Designing a nanobody against a YacL family protein

A tryptophan stands out at the binding site on this YacL family protein from Pseudoalteromonas. It lies on a short strand, near a helix bearing glutamate, arginine and methionine side chains. The binder is a nanobody, with loops CDR1, CDR2 and CDR3. All structures and outcomes here come from computer prediction, not from laboratory measurement.

Target sequence: MEYQFIRDPIAGLKVRISDEQALIARWLNEELDKSEVAELVARCHMMTKGQPAWVRLGNEIRFTLNADEALFEAHALFQEGDDISQYADDALELDDHGLVAGCGFEDFVALLMAWQAFIAGK

Starting nanobody: QVQLVESGGGSVQAGGSLRLSCVASGDNVRVYDMGWFRQAPGKEREGVAALTWSGTSTYYADSVKGRFTVSLDNAKNTVYLQMNSLKPEDTALYYCAALNVWGVGLNFDPLAAYWGQGTQVTVSA

This is the structural model for those sequences.
């Protein structure tokens, strides 16, 4: 996963991530504070296989974590009850990169720890 | 396999206090996030208070803010609910829950991995 940390003089501390995983950046930038990041780092270090997935319901994004992967789903994905594959691609390109993102557990932990260090001023 | 055992329920007059305890046991090396829920007769079960595993974040229903305090003793695997200034409306069966869901909307129907059997709290006028 490729990402860039940014110190913006107006917007503050931000992360930018590639288009396929931009939802992860939005989640880090907008839905977690410093104490929640620290809590989640600790949770990742204690995560074991066989445990139920842990779910965080944010304002806009559902986060699901298990020992294999992290999954990010925009709440809009659940609102319609529609099968989004039914939107015919003939007239409109179906694009869910703004609605779903994910990465492997180890990549997620590395990103999260790097983000924690960045927002702490390191 | 987590087992949750509540205690500390009972009868008290309005304005009184009670402290509920919930002991978690099992072979787990980790403790889930912990919550207290209640159900009055004829009503849906509702979230009362919860805290994250580390104790860094808490949640309270509006109806109990300022009166109830949730806390965790990790050494004893015990979560507490201190209930002060009790009202007849607080009368309910109180449940401890081990949670694998956290966030917005905990007031309604959270996914709990484990539930206790409940302890009755009765507040008389």
């Amino acid at each position: 996963m490729e990402y860039q940390f940014i110190r913006d003089p107006i917007a503050g501390l931000k992360v930018r991530i590639s288009d396929e995983q931009a939802l992860i950046a939005r989640w880090l930038n907008e839905e977690l504070d410093k104490s929640e990041v620290a809590e989640l780092v600790a949770r990742c270090h204690m995560m074991t296989k066989g445990q139920p997935a842990w779910v965080r319901l944010g304002n806009e994004i559902r986060f699901t974590l298990n020992a294999d992967e992290a999954l990010f789903e925009a709440h809009a994905l659940f609102q319609e009850g529609d099968d989004i594959s039914q939107y015919a691609d003939d007239a409109l390109e179906l694009d869910d990169h703004g609605l779903v993102a994910g990465c492997g557990f180890e990549d997620f932990v590395a990103l999260l720890m790097a983000w924690q260090a960045f927002i702490a001023g390191k | 396999q987590v087992q949750l055992v509540e205690s500390g329920g009972g009868s008290v007059q309005a304005g009184g206090s009670l402290r509920l305890s919930c002991v978690a046991s099992g072979d787990n090396v980790r403790v889930y996030d912990m919550g207290w829920f209640r159900q009055a007769p004829g009503k849906e079960r509702e979230g009362v208070a919860a805290l994250t595993w580390s104790g860094t974040s808490t949640y309270y229903a509006d109806s109990v803010k300022g009166r109830f305090t949730v806390s965790l003793d990790n050494a004893k695997n015990t979560v507490y609910l201190q209930m002060n200034s009790l009202k007849p409306e607080d009368t309910a069966l109180y449940y401890c829950a081990a949670l694998n869901v956290w966030g917005v909307g905990l007031n309604f129907d959270p996914l709990a991995a484990y539930w206790g059997q409940g302890t009755q709290v009765t507040v008389s006028a």

Residues are numbered sequentially along each chain, not by an antibody scheme. Each candidate mutates the working design, the best nanobody so far, and is compared with it.

1. What happens when Ser54 in CDR2 is changed to Gly? Result: The candidate comes out ahead in the prediction. Serine hydrogen-bonds to the target's helical Glu39; glycine does so through its backbone, and the backbones of binder Gly55 and Thr56 join in. Losing the side chain probably lets the loop settle around the carboxylate. Gly54 enters the working design.

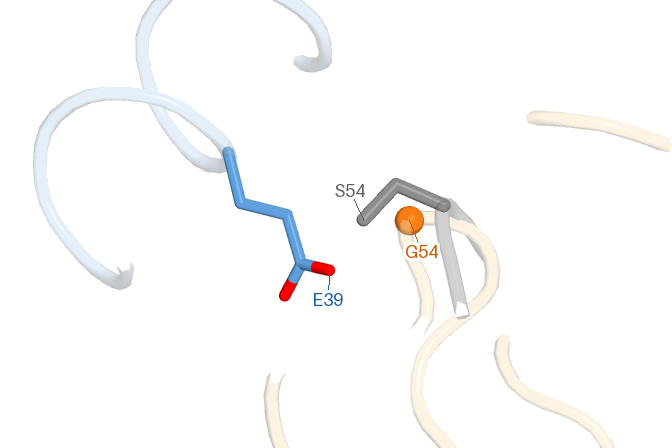
Ser54 to Gly beside Glu39, with the old side chain gray, the new one orange and target residues blue. The close-ups each come from a single predicted structure, whose polar contacts are dashed; the discussion ignores those that don't recur across predictions.

2. How does Gly54 to Ile fare at the same position? Result: Predicted binding is reduced. Isoleucine packs against the target's Glu39, Ala42 and Arg43, but gives up glycine's backbone hydrogen bond to Glu39, as does binder Thr56. The added bulk seems a poor trade for those bonds, and glycine stays.

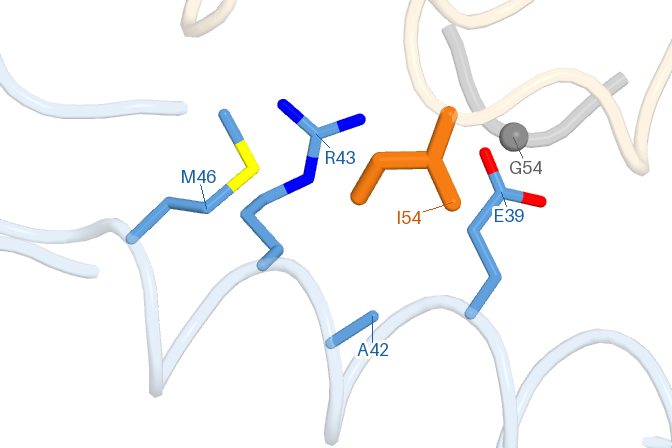
Gly54 to Ile beside the target's Glu39, Ala42, Arg43 and Met46.

3. What follows from Thr56 to His in CDR2 with Asn100 to Leu in CDR3? Result: The candidate is much less likely to bind, by the model. Thr56 normally hydrogen-bonds to the target's Glu39, and Asn100 to the backbone of its Ala53 and Val55. No reliable binding arrangement emerges, and either mutation could be responsible.

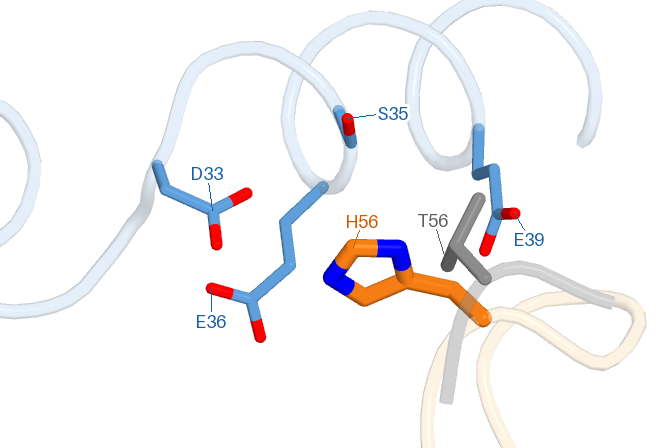
Thr56 to His near the target's Ser35, Glu36 and Glu39.

4. What about Thr56 to Gly with Trp102 to Leu in CDR3? Result: The pair is predicted to be severely damaging. Glycine removes a hydroxyl suited to the target's Glu39, while leucine replaces a residue that lies against its Trp54 and pairs backbones with its Val55 and Leu57. The model cannot place this nanobody with confidence, so the new contacts are unknown.

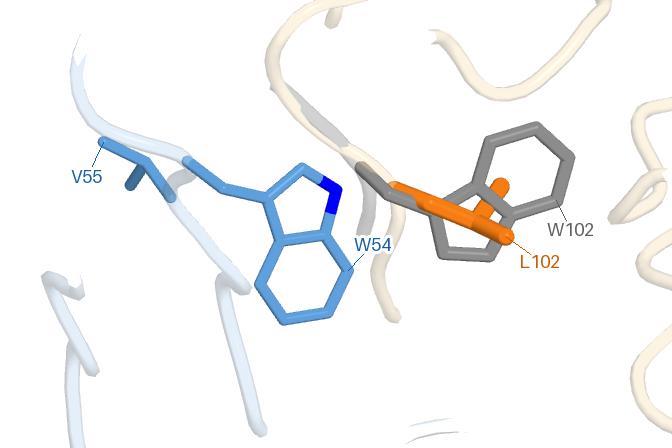
Trp102 to Leu beside the target's Trp54 and Val55.

5. How does CDR1 respond to Asn28 to His and Tyr32 to Arg? Result: The modelled interface deteriorates sharply, leaving no dependable placement. In the working design, Asn28 hydrogen-bonds to the target's Gln51 and Met46 backbone, and Tyr32 rests on its Pro52. Aromatic rings stack well on proline, which arginine may not reproduce, though the two effects cannot be separated.

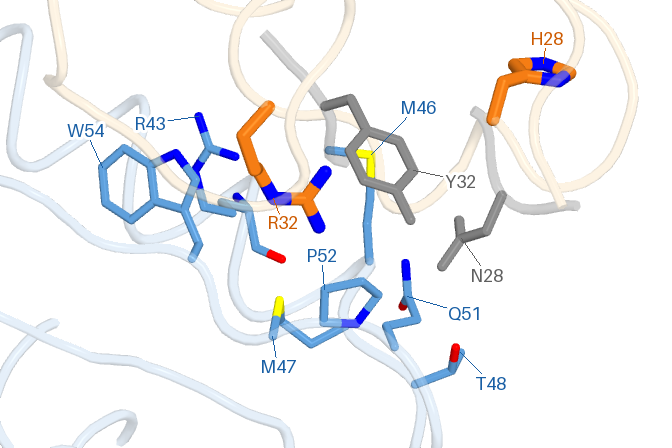
Asn28 to His and Tyr32 to Arg, laid onto the earlier pose near the target's Met46, Gln51 and Pro52.

6. What is the effect of Val31 to Phe in CDR1 with Gly103 to Asp in CDR3? Result: Predicted binding is improved. Valine touches the target's Met46 and Gln51; phenylalanine also reaches its Arg43, Met47 and Trp54, keeping the backbone hydrogen bond to Arg43. Asp103 packs against target Leu57, which glycine only grazes. Fuller coverage of these largely nonpolar surfaces plausibly helps, but neither mutation is tested alone. Both enter the working design.

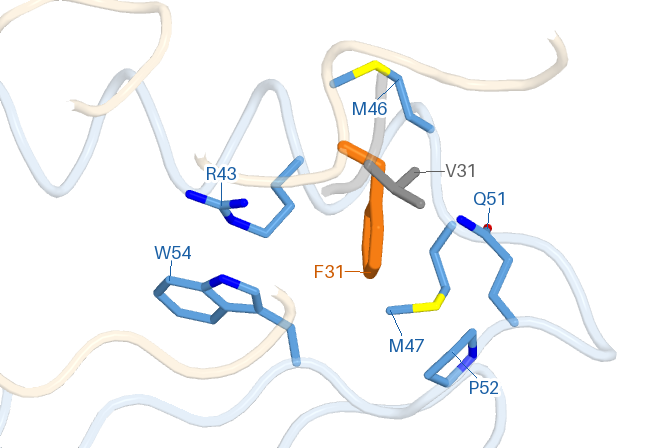
Val31 to Phe among the target's Arg43, Met46, Met47, Gln51 and Trp54.

7. Where does Tyr32 to Leu, combined with Gly54 to Ser, leave the design? Result: It comes out far behind in the prediction. Serine still hydrogen-bonds to the target's Glu39, but leucine loses tyrosine's contact with its Pro52, and binder Asn28 loses both hydrogen bonds. CDR1 appears to loosen, although serine, already less favored than glycine, may contribute.

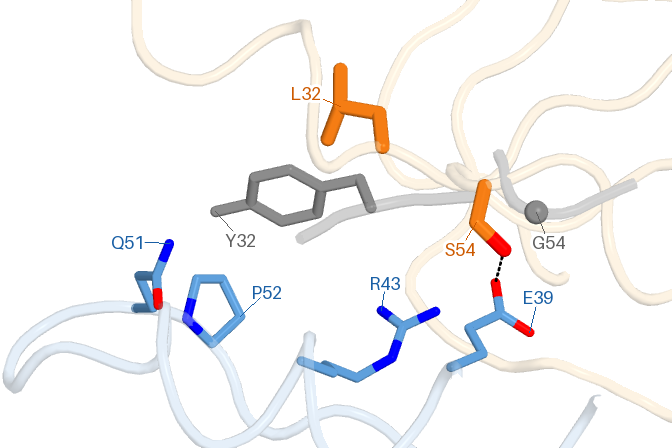
Gly54 to Ser and Tyr32 to Leu, with the target's Glu39, Arg43, Gln51 and Pro52.

8. What comes of Asn28 to Leu with Val104 to Tyr in CDR3? Result: Predicted binding is greatly reduced, and the docking is uncertain. Leucine cannot make asparagine's side-chain hydrogen bonds. Val104 normally nestles against the target's Arg56, Gly58 and Asn59 and bonds to its Leu57 backbone, where tyrosine may be too large.

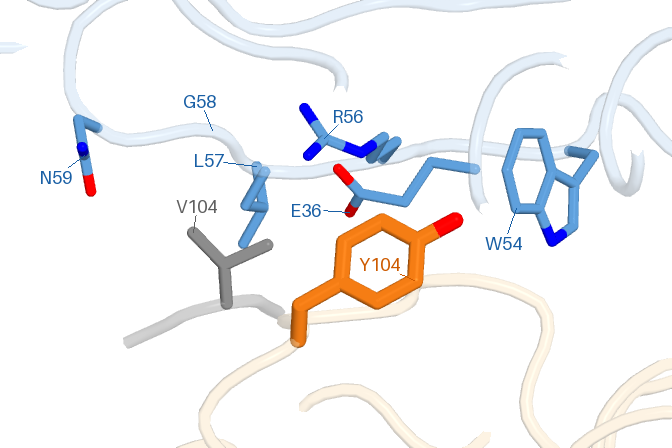
Val104 to Tyr near the target's Arg56, Leu57, Gly58 and Asn59.

9. How do Asp33 to Gly in CDR1 and Gly105 to Val in CDR3 perform? Result: By the model, binding becomes far less likely, with no convincing complex. Glycine removes Asp33's salt bridge to the target's Arg43 and hydrogen bond to its Trp54. That is a plausible cause, but valine might also strain the loop at position 105, which only brushes target Leu57.

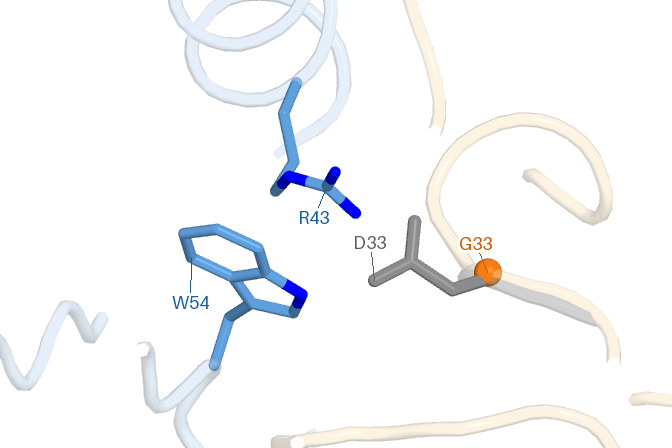
Asp33 to Gly, laid onto the earlier pose beside the target's Arg43 and Trp54.

10. What happens with Asn28 to Thr and Trp102 to Leu? Result: The modelled interface deteriorates markedly. Leu102 keeps the backbone pairing and packs against the target's Trp54. Thr28, however, loses asparagine's hydrogen bonds, and binder Phe31 lets go of target Arg43 and Met47. This suggests trouble in CDR1, without clearing the leucine.

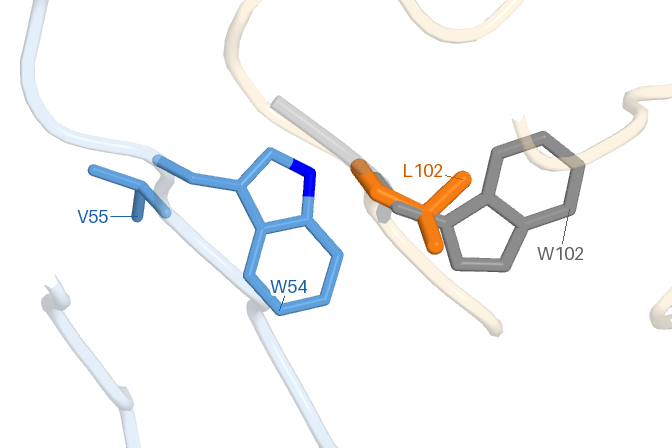
Trp102 to Leu next to the target's Trp54 and Val55.

11. What does Val101 to Leu in CDR3 do alone? Result: It is predicted to be highly damaging. Both side chains pack against the target's Val55 and Leu57, and only binder Val104's contact with target Asn59 disappears. The contacts hardly explain so large a drop; valine's preference for strand geometry may matter.

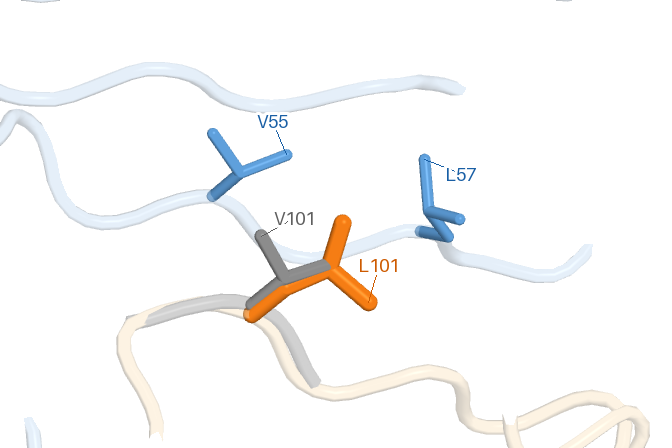
Val101 to Leu beside the target's Val55 and Leu57.

12. How does Thr56 to Gly fare alongside Asp103 to Pro? Result: The candidate falls far behind in the prediction. Gly56 keeps only its backbone bond to the target's Glu39. Proline still touches target Leu57, but binder Val104 loses its backbone bond to that residue and some packing. Proline's rigid ring may distort CDR3, with the missing hydroxyl perhaps adding to the cost.

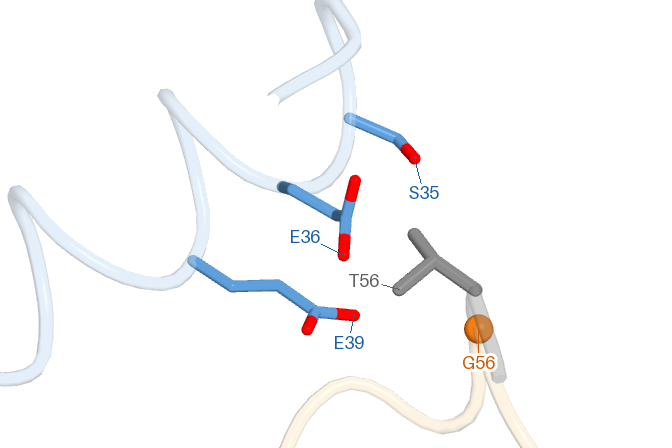
Thr56 to Gly near the target's Ser35, Glu36 and Glu39.

13. What follows from Gly55 to Leu in CDR2 with Asn100 to His? Result: Predicted binding is sharply reduced. Leu55 and its neighbor Thr56 lose their backbone bonds to the target's Glu39. His100 merely grazes target Val55, without asparagine's bonds to the Ala53 and Val55 backbone. Both larger side chains may disrupt a close fit.

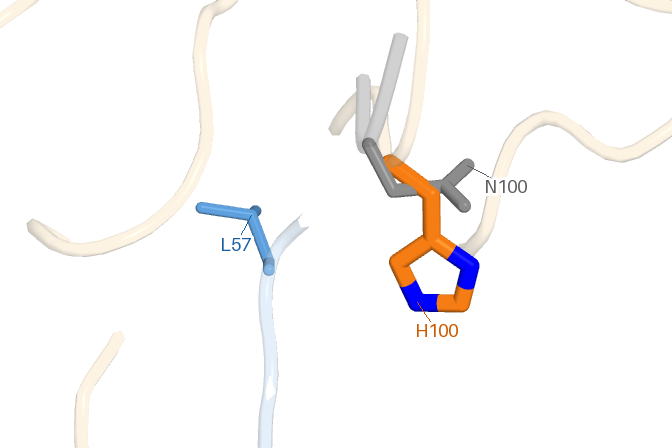
Asn100 to His near the target's Leu57, with the old binder laid onto the new pose.

14. What about Asp33 to Ser with Asn100 to Ile? Result: This pair is predicted to be very damaging, and the nanobody finds no trustworthy position. Serine lacks the charge to pair with the target's Arg43, and isoleucine has no amide to offer its Ala53 backbone. Either loss might suffice.

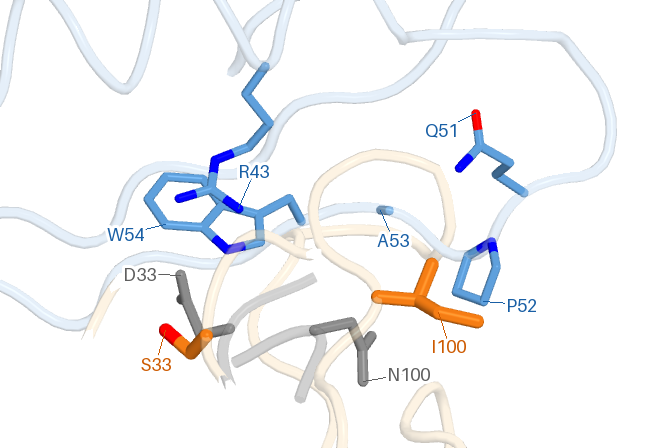
Asn100 to Ile and Asp33 to Ser, laid onto the earlier pose near the target's Arg43, Ala53 and Trp54.

15. What does Asn100 to Leu do by itself? Result: The nanobody is far less likely to bind, by the model, which cannot settle on a complex. Leucine is similar in size but nonpolar, so asparagine's hydrogen bond to the target's Ala53 backbone probably matters. This mutation alone could account for candidate 3.

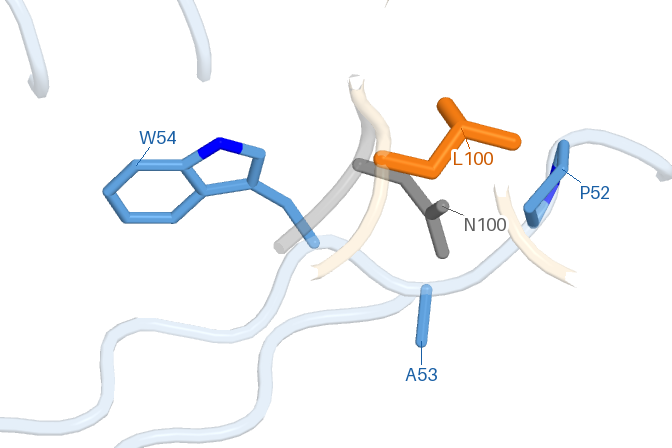
Asn100 to Leu, laid onto the earlier pose beside the target's Pro52, Ala53 and Trp54.

16. How do Arg30 to Tyr in CDR1 and Val104 to Trp fare? Result: The modelled interface deteriorates badly. Tyrosine scarcely meets the target's Met46, where arginine packs, and tryptophan keeps none of valine's contacts. The nanobody shifts, and its Tyr32 leaves target Pro52. As with tyrosine earlier, a large ring at 104 may not fit, though neither is tested alone.

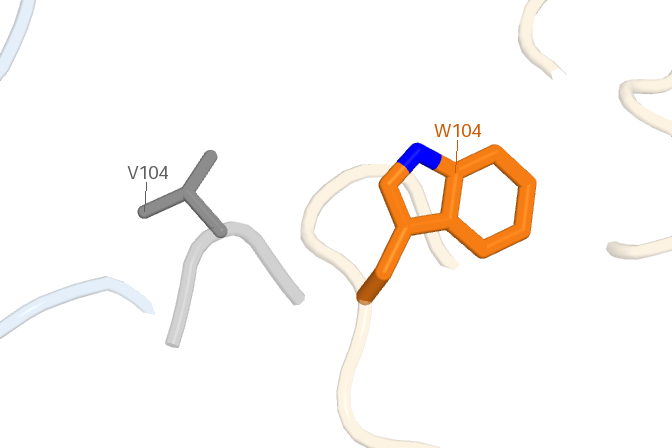
Val104 to Trp, with the old binder laid onto the new pose and no target residue close enough to draw.

The best design is candidate 6, carrying Val31 to Phe, Ser54 to Gly and Gly103 to Asp. It comes out far ahead of the start in the prediction, with a confidently modelled interface.

Final nanobody: QVQLVESGGGSVQAGGSLRLSCVASGDNVRFYDMGWFRQAPGKEREGVAALTWGGTSTYYADSVKGRFTVSLDNAKNTVYLQMNSLKPEDTALYYCAALNVWDVGLNFDPLAAYWGQGTQVTVSA

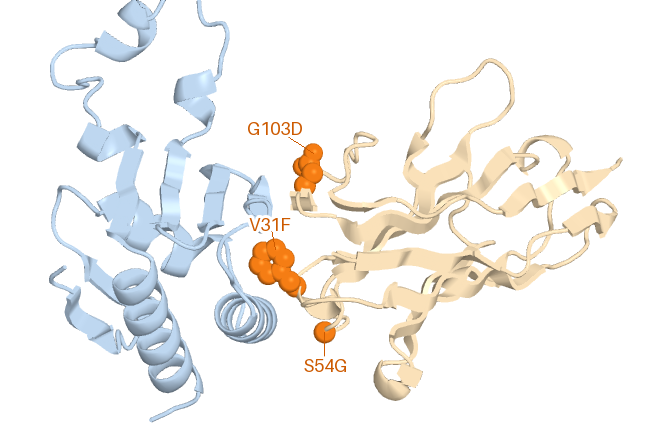
The final complex, with the target pale blue, the binder pale orange and side chains differing from the start as orange spheres.

What does this target want from a binder? At its Glu39, the predictions favor a compact CDR2, with Gly54 and Gly55 offering backbone hydrogen bonds and Thr56 adding a hydroxyl. Around its Arg43, Met46 and Trp54, they favor a CDR1 with aromatic Phe31 and acidic Asp33, plus Tyr32 on target Pro52 and polar Asn28 at target Gln51. Along its strand, they favor CDR3 backbone pairing through Asn100, Trp102 and Val104, with Val101 and Asp103 against target Leu57.

The clearest things to avoid, by the model, are bulk at binder position 54 and leucine at 100 or 101. Large rings at 104, proline at 103 and replacing Asn28, Tyr32, Asp33 or Thr56 also look unfavorable, though that evidence comes only from paired mutations.